# A minibinder against a Rikenellaceae release factor glutamine methyltransferase

The surface that the binder covered on this release factor glutamine methyltransferase, from Rikenellaceae, was largely helical. It ran from a patch of mixed polar and aliphatic side chains near the N-terminus, across an acidic helix, to a loop bearing leucine and phenylalanine. The binder had 70 residues and made most of its contacts through its second helix.

Target sequence: MTRRGSIDALAARLTGLYDAREARSIALAAVAELSGLSPSALLTDPEAELAVEGLEEAAARLAAGEPLQYVVGHTEFYGRRFAVREGVLIPRPETEELVDAILHGEREARRLLDVGTGSGCIAASLALGMPGTEVFAADISDDALTVAAENFQQLGAAVTLRKADALNGLEEAFPERFDAIVSNPPYVPESDRAAMHPNVRDHEPGLALFVPDDDAIRFYRAIARAGRQMLTPGGRLWFEIYERAAAEIVRMLGAEGYTDTEVREDLFGKPRMVCTRLK

Starting binder sequence: MKKYYYSKNPEHYFESQILYSLLFLIKRKLRDLPEEEWKKIIEEELEEVYDAENPMEAYSIVYEYLKKLP

In silico complex, binder last:
């Protein structure tokens, strides 16, 4: 089958889930990943013969609504390849902004903790970009711990990984003191589940996504409280946030004794990050 | 201040993630500029990215712009 024929056939199977334009973009990316050819090479020579191992299996998974990153088993994050699979959140491009802010704002940090590390994308990116800093990571999920450890090994990222519950006993799991604690925790209110894209809603882990509507900032609060014991004097918290929760998070941080609280916007002007300092 | 050539259609979730990543690569190269200046570049000088007909056109526009940066 030609390169164009393979892309068109896959795209046709996806139009039940996506409009024609999105279906074709996913199909192009899928064929590129499975063939090892660049998207540019595929489009430049569309009539060339192509035999792609596993294309039918991939097409079936994509047509069932599975995210491309799970189908191909990896994603790009902050210029590096991370293994991902069912059981861990697929890293978001917004989260790259958090990593970038820390790499430039915590140059003097000796020790840093990533809470809810998931695939390990934050912790690994920080460890590789800050080789003089001891990086620690925590997650409650055994699936996440397994994937994160794989990524740390494959990327050569020196990260100390522990199983811990961010809501209970985090400070006991980490007797160390940290100059910075970062987290992209679950923050999506359960009532927002139905409006989420099917790739996320139906295939990514609910444990990594959802919080109770009446306690939507529970992870931020728990980490802030633990931080009072776990941070060095003047140490900082860095959060990725749900844009509509910014005011509530800022108020909570003030009540928990943090100062110099800054809300930063993402590329699209949405409140996305909070940085604050322990007084 | 942001435009997003696929951002208003939830069926374009995949393309929106690609666009975000591409624009963020440029923002990283421009980090030493004042916020007003790099926002202007992303919104105005890269305006063609928002009108791209497909992801490959968007990639090409971003890549050519990156080549111009020091």
């Amino acid at each position: 089958m030609t390169r164009r024929g393979s892309i068109d056939a896959l795209a046709a199977r996806l139009t039940g889930l996506y409009d024609a334009r999105e279906a074709r973009s996913i199909a192009l990316a899928a064929v590129a990943e499975l063939s090892g050819l660049s998207p540019s090479a595929l489009l430049t020579d569309p009539e060339a013969e192509l035999a792609v191992e596993g294309l039918e299996e991939a097409a079936a998974r994509l047509a069932a609504g599975e995210p491309l990153q799970y189908v191909v088993g990896h994603t790009e994050f902050y210029g590096r390849r991370f293994a991902v699979r069912e059981g861990v959140l697929i890293p978001r491009p917004e989260t790259e902004e958090l990593v970038d802010a820390i790499l430039h704002g915590e140059r003097e940090a000796r020790r840093l903790l990533d809470v809810g590390t998931g695939s390990g994308c934050i912790a690994a990116s920080l460890a590789l970009g800050m080789p003089g800093t001891e990086v620690f990571a925590a997650d409650i999920s055994d699936d996440a711990l397994t994937v994160a450890a794989e990524n740390f090994q494959q990327l050569g990222a020196a990260v100390t990984l522990r199983k811990a519950d961010a809501l209970n006993g985090l400070e006991e799991a980490f007797p160390e003191r940290f100059d910075a604690i970062v987290s992209n925790p679950p923050y999506v209110p359960e009532s927002d589940r139905a409006a989420m894209h099917p790739n996320v809603r139906d295939h990514e882990p609910g444990l990594a996504l959802f919080v109770p509507d009446d306690d939507a900032i529970r992870f931020y609060r728990a980490i802030a409280r633990a931080g009072r014991q776990m941070l060095t004097p003047g140490g900082r918290l860095w959060f990725e946030i749900y844009e509509r929760a910014a005011a509530e998070i800022v108020r909570m941080l003030g009540a928990e004794g943090y100062t110099d609280t800054e809300v930063r916007e993402d590329l699209f002007g949405k409140p996305r990050m909070v940085c604050t300092r322990l007084k | 201040m942001k435009k997003y050539y696929y951002s208003k259609n939830p069926e374009h979730y995949f393309e929106s993630q690609i666009l975000y990543s591409l624009l963020f690569l440029i923002k990283r190269k421009l980090r030493d500029l004042p916020e007003e200046e790099w926002k202007k570049i992303i919104e105005e000088e890269l305006e063609e990215v928002y009108d791209a007909e497909n992801p490959m056109e968007a990639y090409s526009i971003v890549y050519e712009y990156l080549k111009k940066l020091p």

All structures and outcomes were computed, with every effect judged from a predicted interface and none measured in a laboratory. Each mutant was made from the current lead, the best design up to that point, and compared with it.

## 1. Position 17

The first mutant had glutamate in place of binder Gln17, which lay on the second helix against target Pro93. Predicted binding was greatly reduced. Glu17 gained a salt bridge to target Arg92, but the binder shifted, and its His12 and Tyr13 lost hydrogen bonds to target Asp19 and Glu22. The new ion pair probably could not repay that disruption.

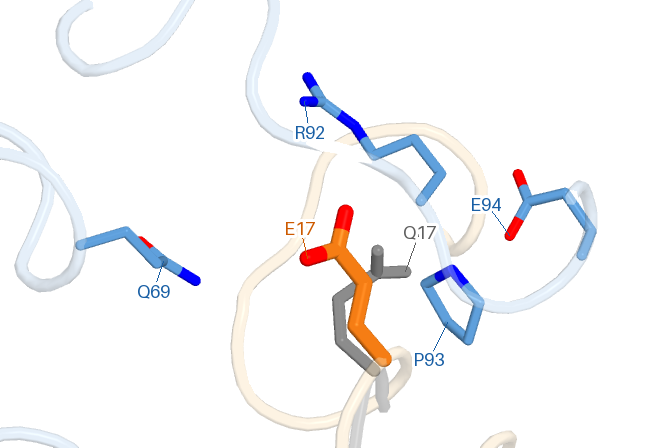
Glutamate in place of Gln17 near target Arg92 and Pro93, with the old side chain gray, the new one orange and target residues blue. Only one of the repeated predictions is pictured each time, with dashes for its possible hydrogen bonds; the description keeps to bonds found in a majority of the models.

## 2. Position 56

Alanine was put in place of Met56, which reached from the binder's fourth helix to target Pro39, Ser40 and Leu43. The modelled interaction got stronger, and this mutant became the current lead. Ala56 touched only Pro39, so the contacts offered no clear explanation.

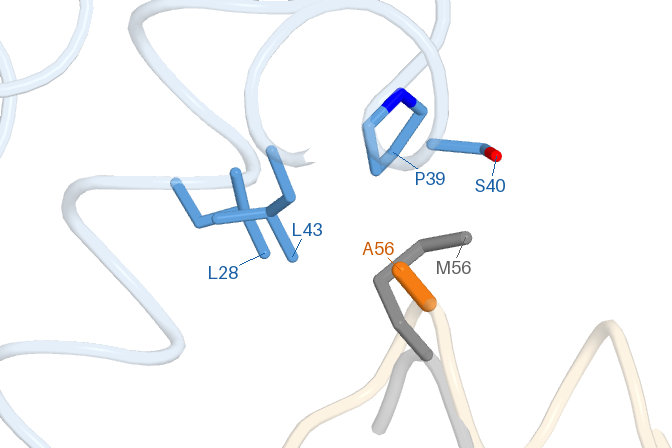
Alanine in place of Met56, with target Pro39, Ser40 and Leu43.

## 3. Position 4

Arginine went in place of Tyr4, which grazed target Phe268 from the binder's first helix. Predicted binding was essentially unchanged, and the lead stood. Arginine made equally little contact, suggesting a peripheral position.

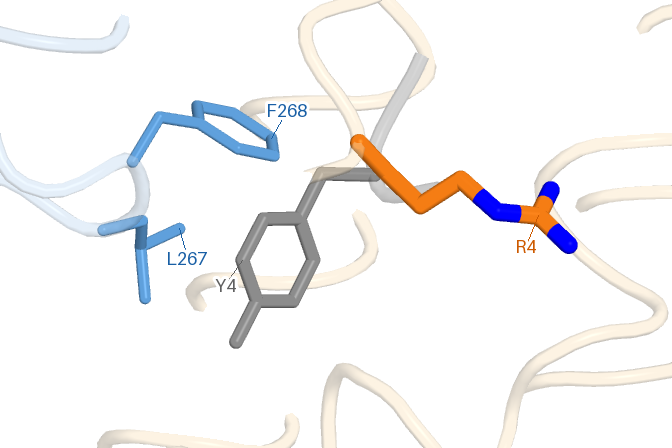
Arginine in place of Tyr4, with target Leu267 and Phe268.

## 4. Positions 14 and 24

This mutant had glutamine in place of binder Phe14 and leucine in place of Phe24. Phe14 had packed against target Ser25, Ile26, Ala29 and Leu68, and Phe24 against Tyr78, Glu96, Glu97 and Asp100. The modelled interaction stayed about as strong, and neither mutation was kept. In a shifted pose, Gln14 hydrogen-bonded to target Gln69 and Asn199, while Leu24 met Pro93, Glu96, Glu97 and Leu267. These contacts may have offset the lost aromatic packing.

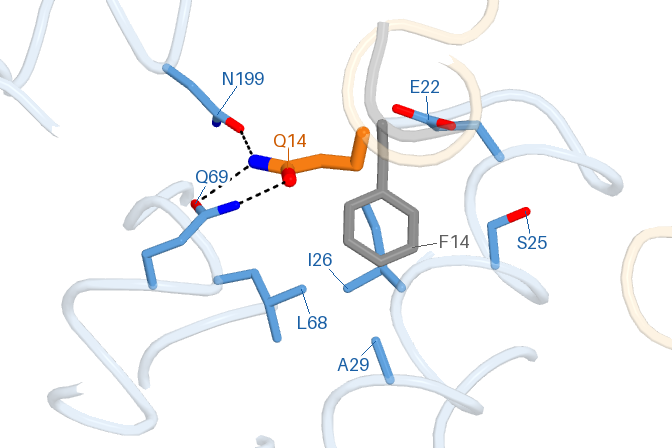
Glutamine in place of Phe14, with target Ile26, Leu68, Gln69 and Asn199.

## 5. Positions 14 and 27

Serine in place of binder Phe14, the ring lying against target Ile26 and Leu68, was combined with histidine in place of Lys27, which rested on target Leu267. The result was a far poorer predicted binder, for which no reliable placement emerged. Serine may have been too short to fill the site, but either mutation could have been responsible.

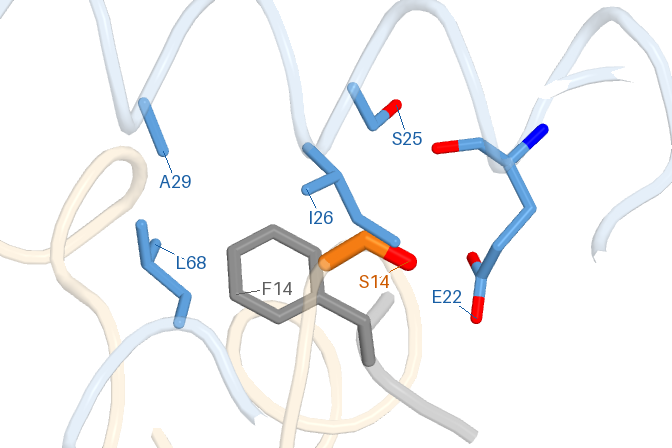
Serine in place of Phe14, overlaid on the earlier pose beside target Ile26, Ala29 and Leu68.

## 6. Position 11

Aspartate was tried in place of Glu11, a binder loop residue that only brushed target Glu22. Predicted binding held level, leaving the lead as it was. The shorter acid kept both the charge and the marginal contact.

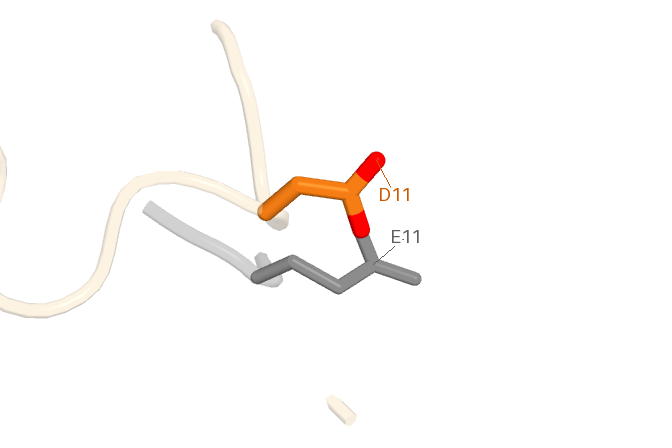
Aspartate in place of Glu11, with no target residue near enough to draw.

## 7. Position 56

Valine went in place of binder Ala56, which touched target Pro39. The mutant was neither a better nor a poorer predicted binder, and alanine stayed. Valine also reached target Ser40 and Leu43, as methionine had, so covering more of this patch apparently earned little.

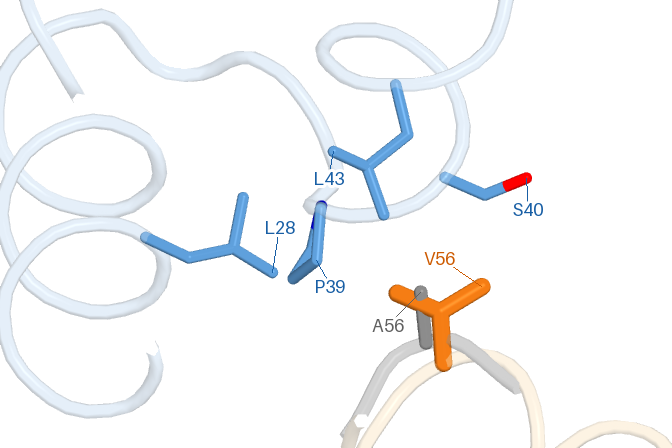
Valine in place of Ala56, with target Pro39, Ser40 and Leu43.

## 8. Position 24

Glutamine was put in place of binder Phe24, whose ring lay across target Tyr78 and the acidic helix. The modelled interaction got much weaker. Gln24 hydrogen-bonded to target Glu97 and touched Leu267, but left Tyr78, Glu96 and Asp100. Since leucine had been tolerated in mutant 4, the site seemed to favor nonpolar bulk, which can rest on the carbon stems of glutamates.

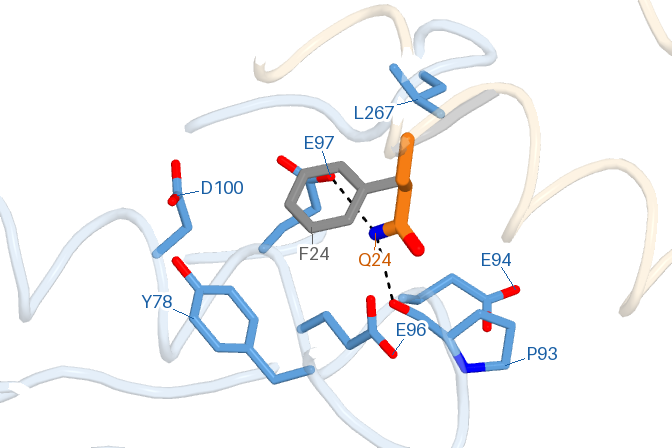
Glutamine in place of Phe24, with target Tyr78, Glu96, Glu97 and Leu267.

## 9. Positions 20 and 27

Here leucine stood in place of binder Tyr20, and asparagine in place of Lys27. Tyr20 had hydrogen-bonded to target Glu97 and packed against Pro93, Glu94, Leu267 and Phe268, while Lys27 had touched Leu267. Predicted binding was sharply reduced, and the binder could not be placed with confidence. Losing tyrosine's ring and hydroxyl was a plausible cause, although the two mutations were not separated.

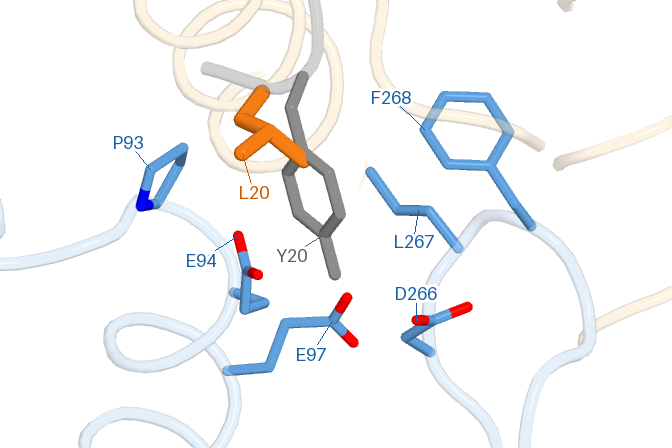
Leucine in place of Tyr20, overlaid on the earlier pose beside target Pro93, Glu97 and Phe268.

## 10. Positions 54 and 56

Aspartate in place of Asn54, a binder loop residue skimming target Leu43, came with methionine in place of Ala56, which contacted target Pro39. This was a better predicted binder and became the current lead. Met56 now lay against target Arg24, Leu28 and Leu43, and Asp54 sat at the fringe of Arg21 and Arg24. With methionine restored, only Asp54 distinguished this mutant from the lower-ranked starting design, suggesting that an acid suited the two arginines.

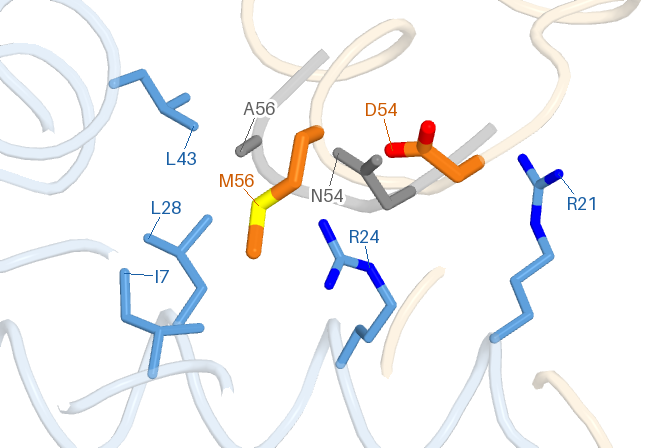
Aspartate in place of Asn54 and methionine in place of Ala56, with the old binder overlaid on the new pose near target Arg21, Arg24 and Leu28.

## 11. Position 23

Alanine was put in place of Leu23, which packed from the binder's second helix against target Phe268. Predicted binding was improved, making this the current lead. Ala23 still touched Phe268, and the pose shifted, bringing binder Tyr20 onto target Asp266 and binder Phe24 onto Tyr78, though Tyr20 and Lys27 left Leu267. The smaller side chain may have let the helix settle more comfortably.

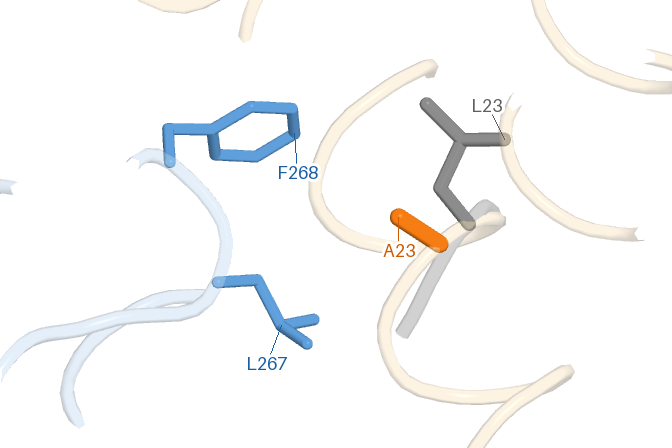
Alanine in place of Leu23, with target Leu267 and Phe268.

## 12. Position 52

Serine went in place of Ala52, a binder loop residue with no lasting target contact in the current lead. The modelled interaction hardly changed, and the mutation was dropped. Serine found no steady partner either.

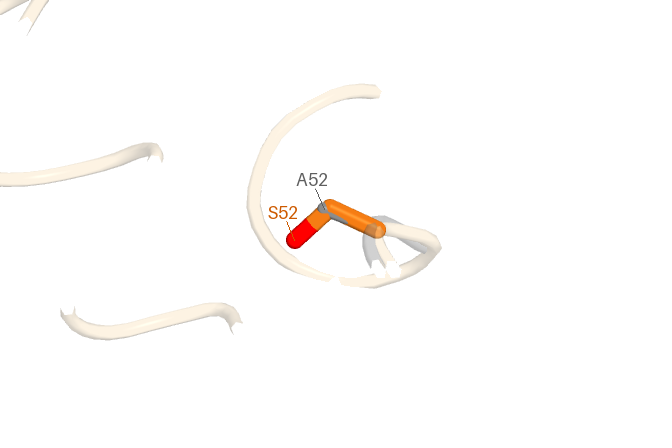
Serine in place of Ala52, with no target residue near enough to draw.

## 13. Positions 21 and 66

This mutant carried lysine in place of binder Ser21, which lightly touched target Pro93 and Glu96, and phenylalanine in place of Leu66, which had no steady target contact. It was a poorer predicted binder. Lys21 formed salt bridges with target Glu76 and Glu96, while Phe66 stayed clear. The pose moved, however, parting binder Tyr20, Phe24 and Trp38 from target Asp266, Tyr78 and Leu267, respectively. That loss perhaps outweighed the ion pairs, though neither mutation could be singled out.

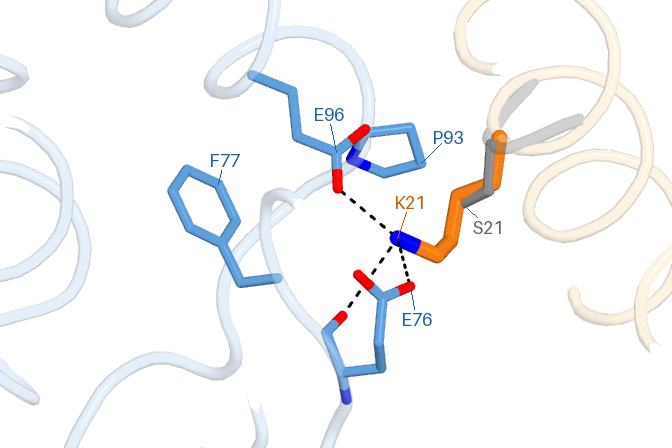
Lysine in place of Ser21, with target Glu76, Pro93 and Glu96.

## 14. Position 15

Tryptophan was tried in place of binder Glu15, which formed a salt bridge with target Arg21 and hydrogen bonds with Ser25 and, through backbone, Glu22. The modelled interaction got far weaker. Trp15 kept the hydrogen bonds but not the salt bridge, and the binder shifted, breaking the bond from its His12 to target Asp19. Lost charge and added bulk probably both contributed.

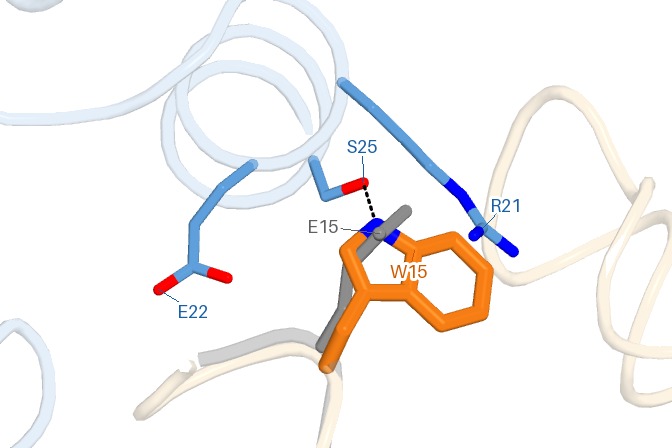
Tryptophan in place of Glu15, with target Arg21, Glu22 and Ser25.

## 15. Position 14

Glutamate went in place of binder Phe14, which occupied the patch around target Ile26, Ala29 and Leu68. Predicted binding was heavily reduced, and no dependable pose was found. Neutral glutamine had been tolerated in mutant 4, so the likely problem was a negative charge on a largely nonpolar patch beside target Glu22.

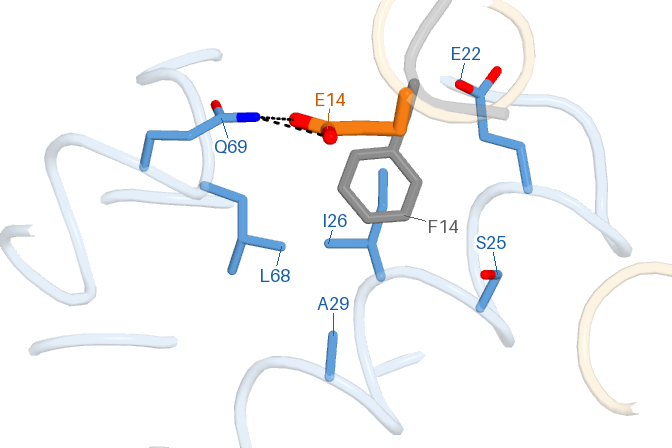
Glutamate in place of Phe14, with target Glu22, Ile26, Ala29 and Leu68.

## 16. Position 20

Tryptophan was put in place of binder Tyr20, which touched target Pro93, Glu94, Asp266 and Phe268 and both packed against and hydrogen-bonded to Glu97. The mutant was a much poorer predicted binder. Trp20 kept all of this except the packing on Glu97. The larger ring may have fitted badly, but the contacts did not account for so large an effect.

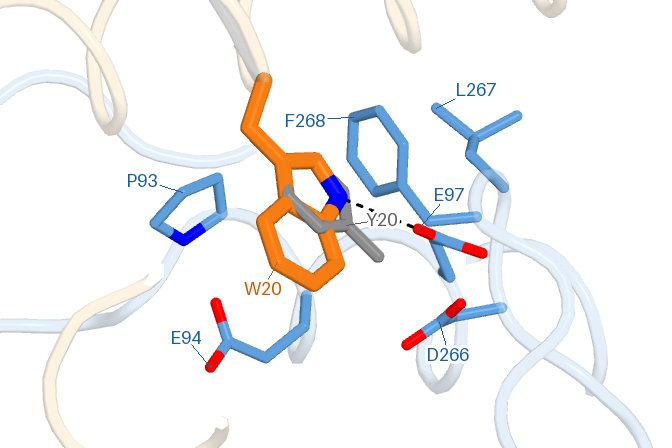
Tryptophan in place of Tyr20, with target Pro93, Glu97, Asp266 and Phe268.

## 17. Position 55

Phenylalanine went in place of Pro55, which grazed target Arg21 and Ser25 from the binder's fourth helix. Predicted binding was about the same, and proline was retained. The ring also made only glancing contact, apparently finding no pocket to fill.

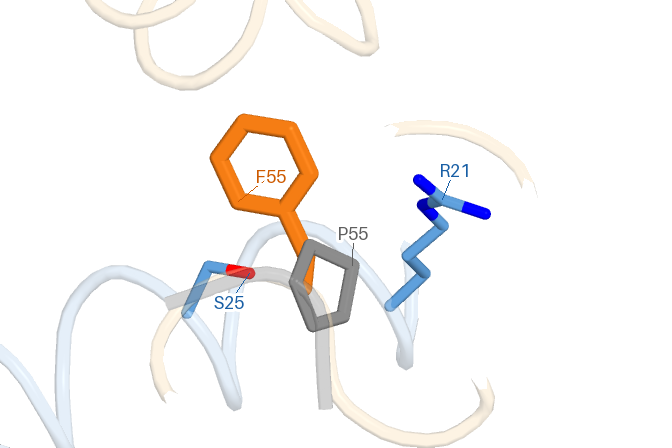
Phenylalanine in place of Pro55, with target Arg21 and Ser25.

## What the predictions favored

The best design was mutant 11, a far better predicted binder than the start, with a confidently modelled interface. It carried alanine in place of Leu23 and aspartate in place of Asn54, which in the final model formed a salt bridge with target Arg24.

Final binder sequence: MKKYYYSKNPEHYFESQILYSLAFLIKRKLRDLPEEEWKKIIEEELEEVYDAEDPMEAYSIVYEYLKKLP

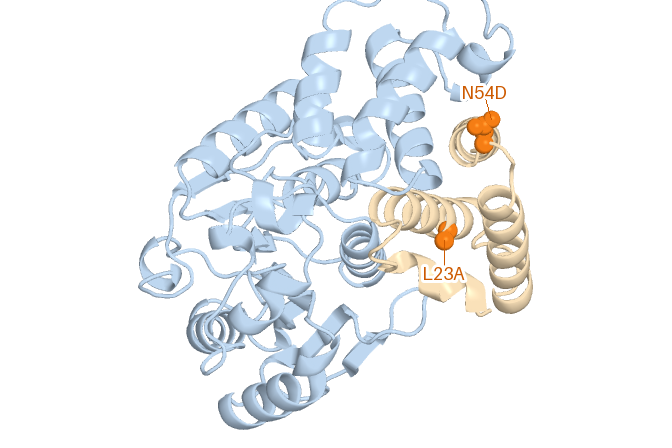
The final complex, with the target pale blue, the binder pale orange and the side chains that differed from the start as orange spheres.

The predictions favored an interface carried by the binder's second helix. They called for phenylalanine at position 14 against target Ile26 and Leu68, tyrosine at 20 bonding to Glu97, nonpolar bulk at 24 over the acidic helix, and a small residue at 23 beside Phe268. Neutral glutamine suited binder position 17, and acids at 15 and 54 suited the target's Arg21 and Arg24. Binder positions 4, 11, 52 and 55 tolerated the mutations tried.

The choices to avoid, on these predictions, were an acid at binder position 14 or 17, tryptophan at 15 or 20, and glutamine at 24. New salt bridges brought no predicted gain when established contacts were lost along the way.